Q: The target is the phage protein Gp138 N-terminal domain-containing protein from Thalassospira.

Target sequence: MSEYFARSALMQAVKDRLEVKPDRPEIVIGRISEIPAESLPAISIYAPVDNMEPKGAFWEFDASVNLNIEVHCQVAEGWCAAAEQETQSIIFTLFADGSFRRLWKKPPSISIKQFVSDKGGPMVGEIITMSGELQRPRVISIDAGELQGIDIEQGAIDNESAG

Starting minibinder: GMTLKELLQELREQMYYARENLEEAVDDGDPEEEIRAIIEWYKQNLENIGEQMAEFAEEEGDPEIARILSRAYRKAQRRFLKLEAEVLRRLKQ

The predicted pose of the binder on its target:
């Protein structure tokens, strides 16, 4: 049995993929309320639990996710362009990755919103929200005989049984 | 790293999900534009797996592995084309 849907595992996979690019801002999993100006720009990744409560049914909620990726910037001239460049880079990086794409049951909806926070100090930036359904785990069994005989005959048998 | 078995399994899983999700979308009466988006989604996923298979075969340098992966990919492509045609036919009804 594979367990490849978990919000924490999704968030960690996103962080790992984005960190491949060496000059990317620091990425933190979890909602950030305050970031010191000297630590900006920064990226936070979260999927809040309150978006997972269909009126008492966990399994219904666990099939859907709102993945948020916030790009936090210093309040300075040009922050809009910098935030836009980073959010575009994030989206292209993730959707160029086949492993990330295959987590989604169908193409997720993507929205981008600018934000300005006046609580705890000025923070500005953009929030990417990816909303959709993640694939339910499916175990498609391949017995040991099929694996050891990966040749023309075994491949044909596997294709017929895949329906 | 990813093995030959894992590549073949990934291809089979995506074909399974494509059929399941497209049939569900049609049965549920989803808008045609959304169903076409799902078709393109899985078409691109299969193409991406094909690219991963080509890279694996090149790195292995074994012509037999390349033939196994190419055959499996072509069979998956044929099955996906049939699924796509079936789905589009149902949308016209």
């Amino acid at each position: 049995m594979s367990e490849y849907f978990a919000r924490s595992a999704l968030m960690q996979a996103v962080k790992d993929r984005l960190e491949v690019k060496p000059d990317r801002p620091e990425i933190v999993i979890g909602r950030i309320s305050e970031i010191p100006a000297e630590s900006l720009p920064a990226i936070s990744i979260y999927a809040p639990v309150d978006n997972m409560e269909p009126k008492g049914a966990f399994w219904e909620f666990d099939a859907s996710v709102n993945l948020n990726i916030e790009v936090h910037c210093q309040v300075a001239e040009g922050w809009c362009a910098a935030a836009e460049q980073e959010t575009q880079s994030i989206i292209f990086t993730l959707f160029a990755d086949g492993s990330f794409r295959r987590l989604w049951k169908k193409p997720p909806s993507i929205s981008i919103k600018q934000f300005v926070s006046d609580k705890g100090g000025p923070m500005v930036g953009e929030i990417i929200t990816m909303s959709g359904e993640l694939q339910r785990p499916r175990v498609i069994s391949i017995d040991a005989g099929e694996l050891q005989g990966i040749d023309i005959e075994q491949g044909a048998i596997d294709n017929e049984s895949a329906g | 790293g990813m093995t030959l078995k894992e590549l073949l399994q990934e291809l089979r899983e995506q074909m399974y999900y494509a059929r399941e999700n497209l049939e569900e979308a049609v049965d549920d009466g989803d808008p045609e534009e959304e169903i076409r988006a799902i078709i393109e989604w899985y078409k691109q996923n299969l193409e991406n797996i094909g690219e991963q298979m080509a890279e694996f075969a090149e790195e292995e340098g074994d012509p037999e592995i390349a033939r196994i992966l190419s055959r499996a990919y072509r069979k998956a492509q044929r099955r996906f084309l049939k699924l796509e045609a079936e789905v589009l036919r149902r949308l016209k009804q």

A: All structures and binding changes here are computed predictions, not measurements.

Q: The first mutant carries E20M, E24P and Q44W. Binder Glu20 grazes target Arg138, Glu24 salt-bridges target Lys105, and Gln44 hydrogen-bonds to target Arg101. Is it stickier?

A: No, it is predicted to be far less sticky. Trp44 lies against target Phe95 and Arg101, but Met20 and Pro24 make no lasting contact. Proline removes a charge pair and may distort the first helix.

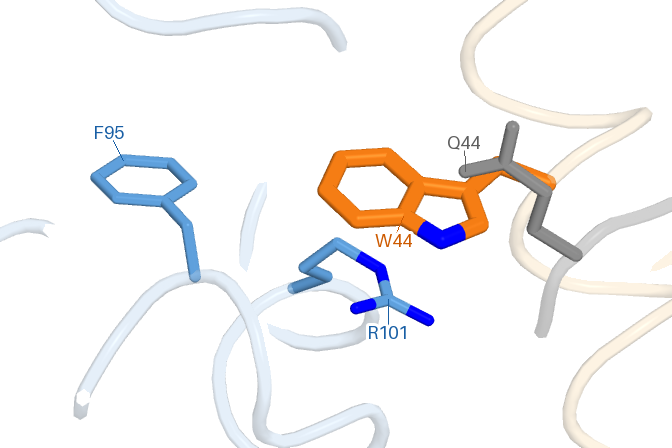
Q44W near target Phe95 and Arg101, with the old side chain gray, the new one orange and target residues blue. Dashes in these pictures mark polar contacts in a single prediction; the text follows the consensus of the predictions, so the two can differ.

Q: Take E13T, Y17N and N48D. Glu13 touches target Ile140, Tyr17 meets target Gln135 and the Arg136 and Arg138 backbone, and Asn48 hydrogen-bonds to target Arg102. Does the grip weaken or strengthen?

A: The predicted grip strengthens, and this becomes the working design. Thr13 keeps Ile140, Asn17 hydrogen-bonds to Arg138, and Asp48 salt-bridges target Arg101. Smaller side chains may let the first helix settle closer, as binder Leu8 and Arg12 gain contacts, but no mutation can be credited alone.

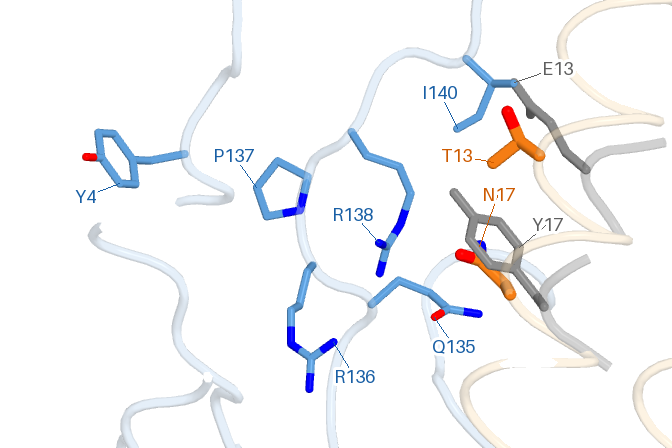
Y17N and E13T beside target Gln135, Arg138 and Ile140.

Q: Are R12A, N21D and E64R an upgrade? Arg12 touches target Ile140 and Ile142 and salt-bridges target Glu146, Asn21 rests on target Lys105, and Glu64 brushes target Gln148.

A: No, a large predicted downgrade. Asp21 gains a salt bridge to Lys105, but Arg64 disengages and Ala12 keeps only Ile140. Alanine lacks arginine's reach and charge, which probably matters here.

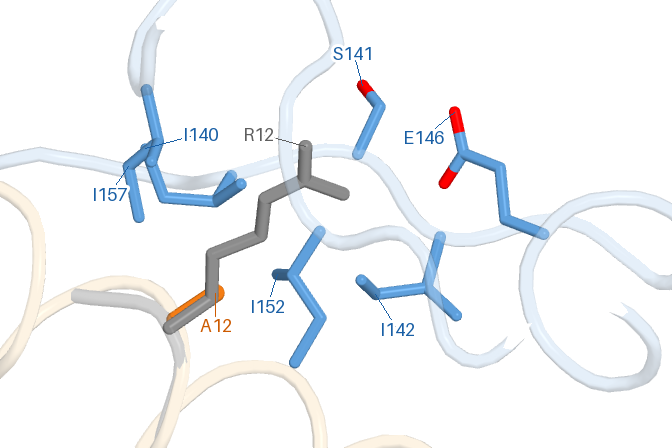
R12A near target Ile140, Ile142 and Glu146.

Q: What is expected of E34I, K75M and R79H? Glu34 grazes target Lys106, while Lys75 and Arg79 salt-bridge target Asp151 and Glu153, respectively.

A: Binding is likely much impaired. None of the replacements holds a contact, and the binder shifts. Losing positive charge beside the target's acidic tail may contribute.

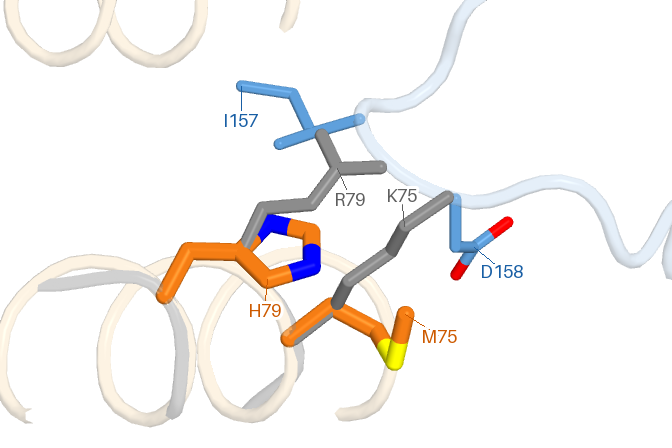
K75M and R79H near target Ile157 and Asp158, with the old binder overlaid on the new pose.

Q: Consider R12D, Q14F and E34D. Arg12 pairs with target Glu146, Gln14 touches target Arg102, and Glu34 skims target Lys106. The predicted consequence?

A: Decline, a steep one. Phe14 keeps Arg102, Asp34 loses touch, and Asp12 ends up near target Asp151. The like charges probably repel, and arginine's long reach is again missing.

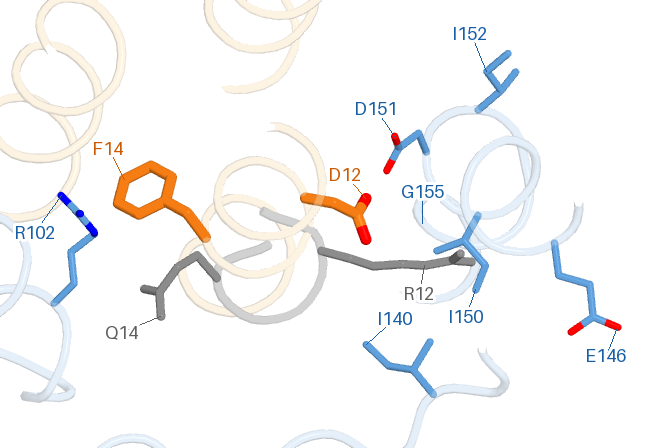
R12D and Q14F with target Arg102, Glu146 and Asp151.

Q: Do L8K, W41F and R67K make it stickier? Leu8 sits against target Ile142 and Leu147, and Arg67 brushes target Gln148 and Gly149. Trp41 nestles among target Phe95, Arg101, Trp104, Lys106, Pro107 and Pro108.

A: No, much less sticky in the prediction. Neither lysine engages, and Phe41 loses Phe95, Pro108 and tryptophan's hydrogen bond to the Trp104 backbone. Phenylalanine is smaller and lacks the ring NH, while a charge at position 8 probably suits its greasy neighbours poorly.

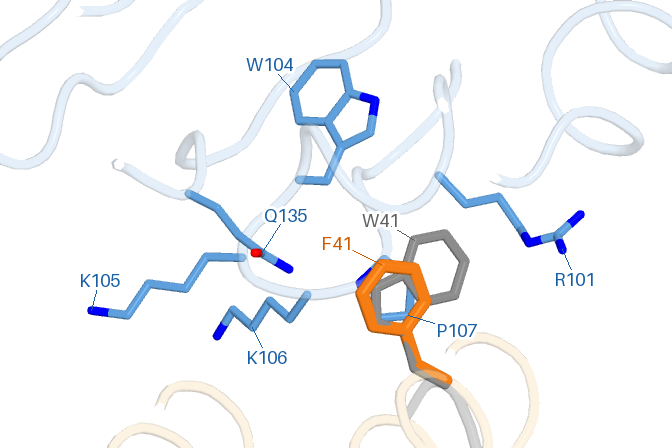
W41F near target Arg101, Trp104, Lys106 and Pro107, with the old binder overlaid on the new pose.

Q: How does the grip change with W41F, Q52N and K75E? Trp41 fills that pocket, Gln52 grazes target Arg102, and Lys75 pairs with target Asp151.

A: It is predicted to weaken greatly. Phe41 loses the same contacts, Asn52 stays marginal, and Glu75 leaves the acidic tail. The repeat suggests tryptophan matters, though W41F never appears alone.

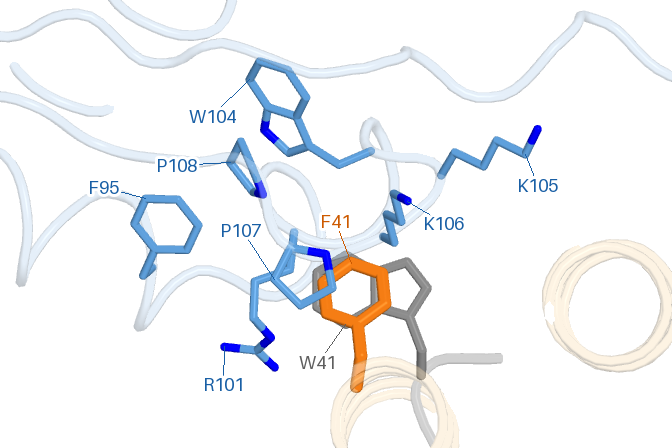
W41F among target Phe95, Trp104, Pro107 and Pro108.

Q: Are L8F, I49R and I68Y an upgrade? Leu8 contacts target Ile142 and Leu147, Ile49 target Arg102, and Ile68 the target stretch from Leu147 to Gly149.

A: No, a major computed downgrade. Phe8 moves to target Ile152, Tyr68 loses contact, and Arg49 puts a positive charge beside Arg102. Repulsion and oversized rings are plausible causes.

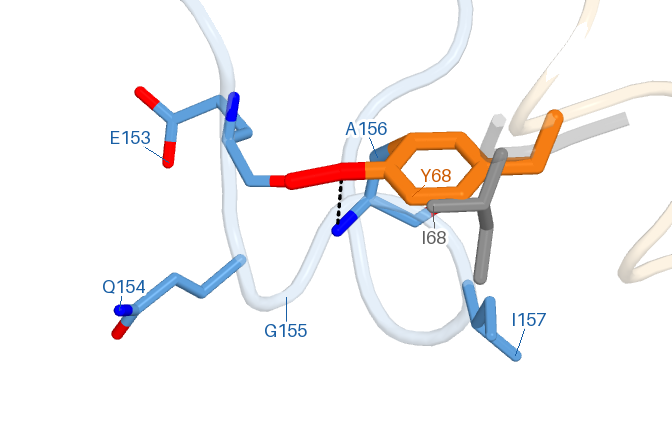
I68Y near target Glu153 through Ile157, with the old binder overlaid on the new pose.

Q: What is expected of L4V, Y42R and K75M? Leu4 skims target Leu147, Tyr42 leans on target Lys105 and hydrogen-bonds to its backbone and target Gln135, and Lys75 pairs with target Asp151.

A: Binding is likely far poorer. Val4 and Met75 disengage. Arg42 keeps the hydrogen bonds but no longer leans on Lys105, hinting that the aromatic ring also counts.

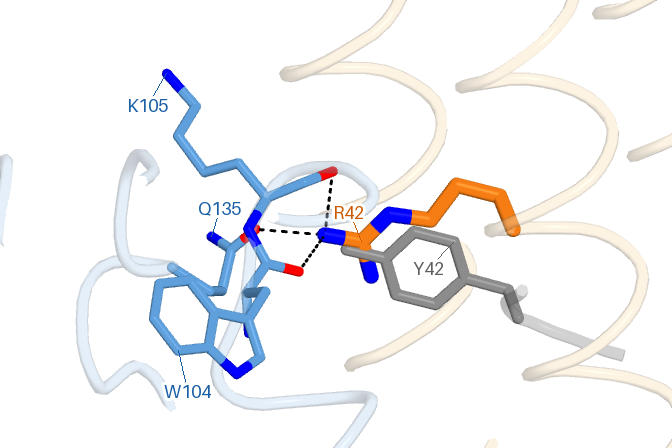
Y42R beside target Trp104, Lys105 and Gln135.

Q: Now L8V, N45W and E64K. Leu8 spans target Ile142 and Leu147, Asn45 touches target Arg102, and Glu64 brushes target Gln148. One word?

A: Decline, predicted to be large. Val8 keeps only Leu147, Trp45 merely skims target Arg101 and Arg102, and Lys64 disengages. Valine may be too short and tryptophan too bulky.

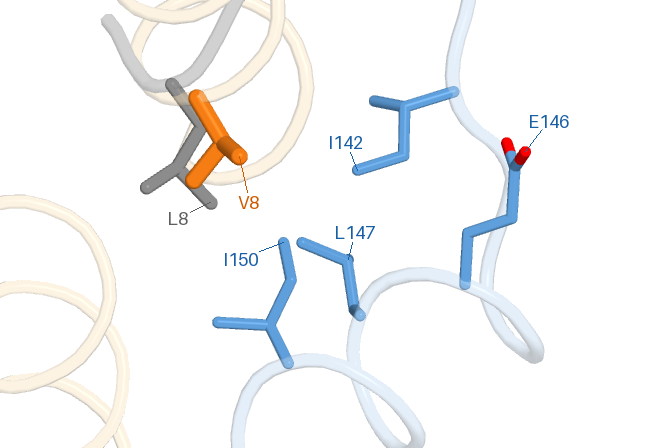
L8V near target Ile142 and Leu147.

Q: Do E10L, M15L and E58I make it stickier? Glu10 salt-bridges target Arg102, while Met15 and Glu58 have no lasting target contact.

A: Yes, it is predicted to be stickier and becomes the working design. Leu10 rests on Arg102, and binder Lys5, Gln9 and Thr13 gain contacts, although Lys75 loses its salt bridge. Leucine may suit arginine's hydrocarbon stem. Leu15 and Ile58 remain off the interface, so contacts cannot reveal their share.

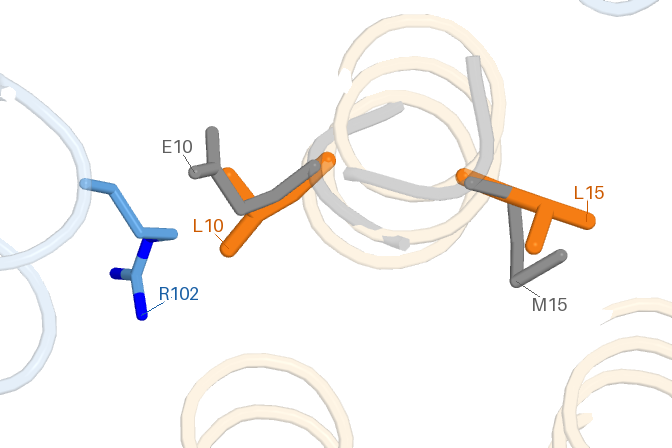
E10L and M15L, with target Arg102.

Q: What do E20R, N21E and R71Q do to the grip? Glu20 now salt-bridges target Arg138, Asn21 hydrogen-bonds to the target's Lys105 backbone, and Arg71 grazes target Gly149.

A: They weaken it sharply in the prediction, which finds no reliable placement for the binder. New contacts are therefore unknown, though Arg20 could repel Arg138.

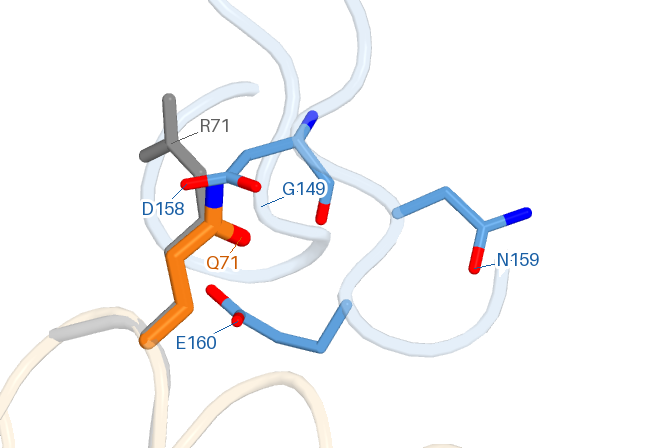
R71Q overlaid on the earlier pose, near target Gly149 and Asp158 through Glu160.

Q: Are Q9W, W41M and D48W an upgrade? Gln9 touches target Val139 and Ile142, Trp41 occupies its pocket, and Asp48 pairs with target Arg101.

A: No, a severe predicted downgrade, with the binding position too uncertain to read contacts. Giving up both the pocket-filling ring and a salt bridge is a plausible cause.

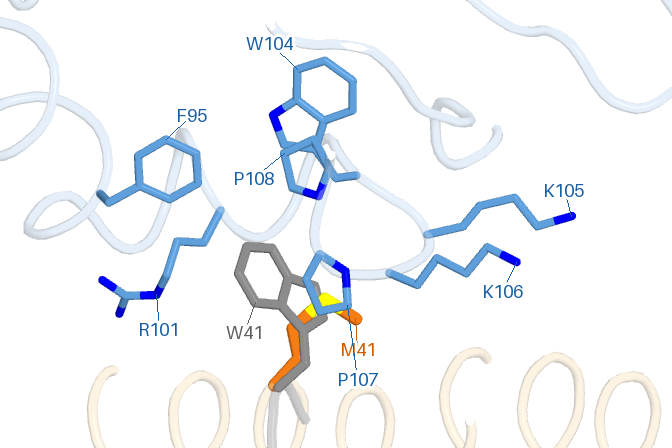
W41M overlaid on the earlier pose, among target Phe95, Arg101, Trp104 and Pro107.

Q: What is expected of L8I, Q9M and N17K? Leu8 and Gln9 share target Ile142, while Asn17 touches target Gln135 and hydrogen-bonds to target Arg138.

A: Binding is likely impaired. Ile8 disengages, Met9 moves to target Leu147, and Lys17 only brushes its neighbours. Even leucine's isomer loses Ile142, suggesting that shape matters as well as greasiness.

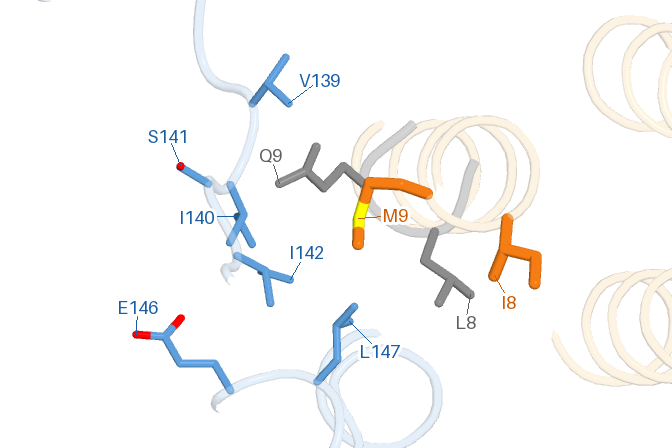
Q9M and L8I near target Val139, Ile142 and Leu147.

Q: Take L4P, N17F and Y42D. Leu4 grazes target Leu147, Asn17 bonds to target Arg138, and Tyr42 holds target Lys105 and Gln135. One word?

A: Decline, as predicted. Pro4 stays marginal, Phe17 touches Gln135 and Arg138 without hydrogen bonding, and Asp42 loses contact, probably being too short.

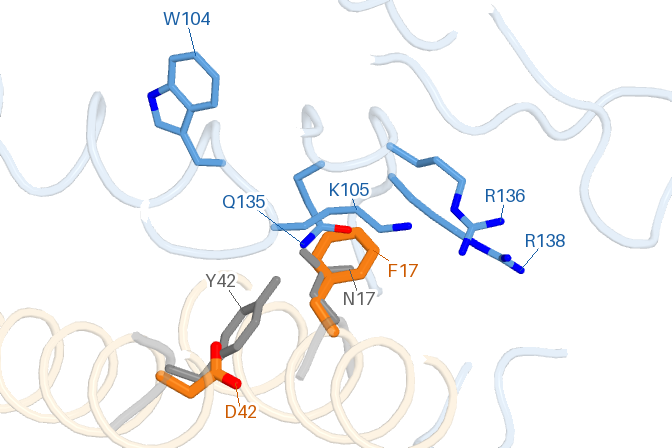
N17F and Y42D near target Lys105, Gln135 and Arg138.

Q: Which design comes out best?

A: The one carrying E13T, Y17N, N48D, E10L, M15L and E58I, with a confidently modelled interface and far better predicted binding than the start.

Final sequence: GMTLKELLQLLRTQLYNARENLEEAVDDGDPEEEIRAIIEWYKQNLEDIGEQMAEFAIEEGDPEIARILSRAYRKAQRRFLKLEAEVLRRLKQ

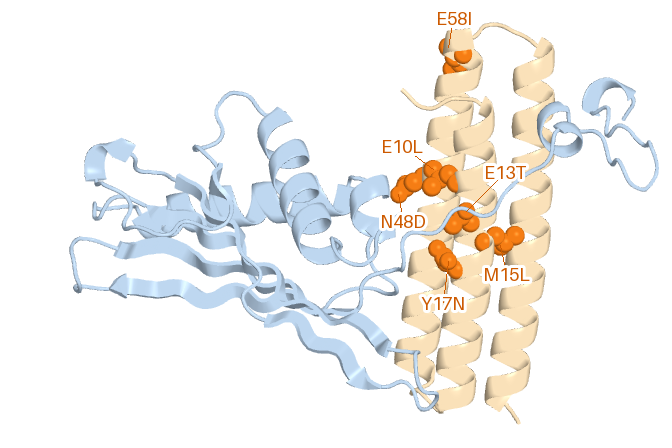
The final complex, with the target pale blue, the binder pale orange and changed side chains as orange spheres.

Q: What does this target want from a binder?

A: The predictions favor Trp41 in the pocket around target Phe95, Trp104 and Pro107, with Tyr42 against target Lys105. Along the first helix, they favor Leu8 on target Ile142 and Leu147, long, positive Arg12 reaching target Glu146, and compact, polar Thr13 and Asn17 beside target Ile140 and Arg138. Acidic Glu20, Glu24 and Asp48 complement target Arg138, Lys105 and Arg101, while nonpolar Leu10 and Ile49 rest on target Arg102.

They disfavor shrinking Trp41 or Arg12, replacing Leu8 or Tyr42, and placing like charges together. Because mutations always come in groups, each individual preference remains an inference.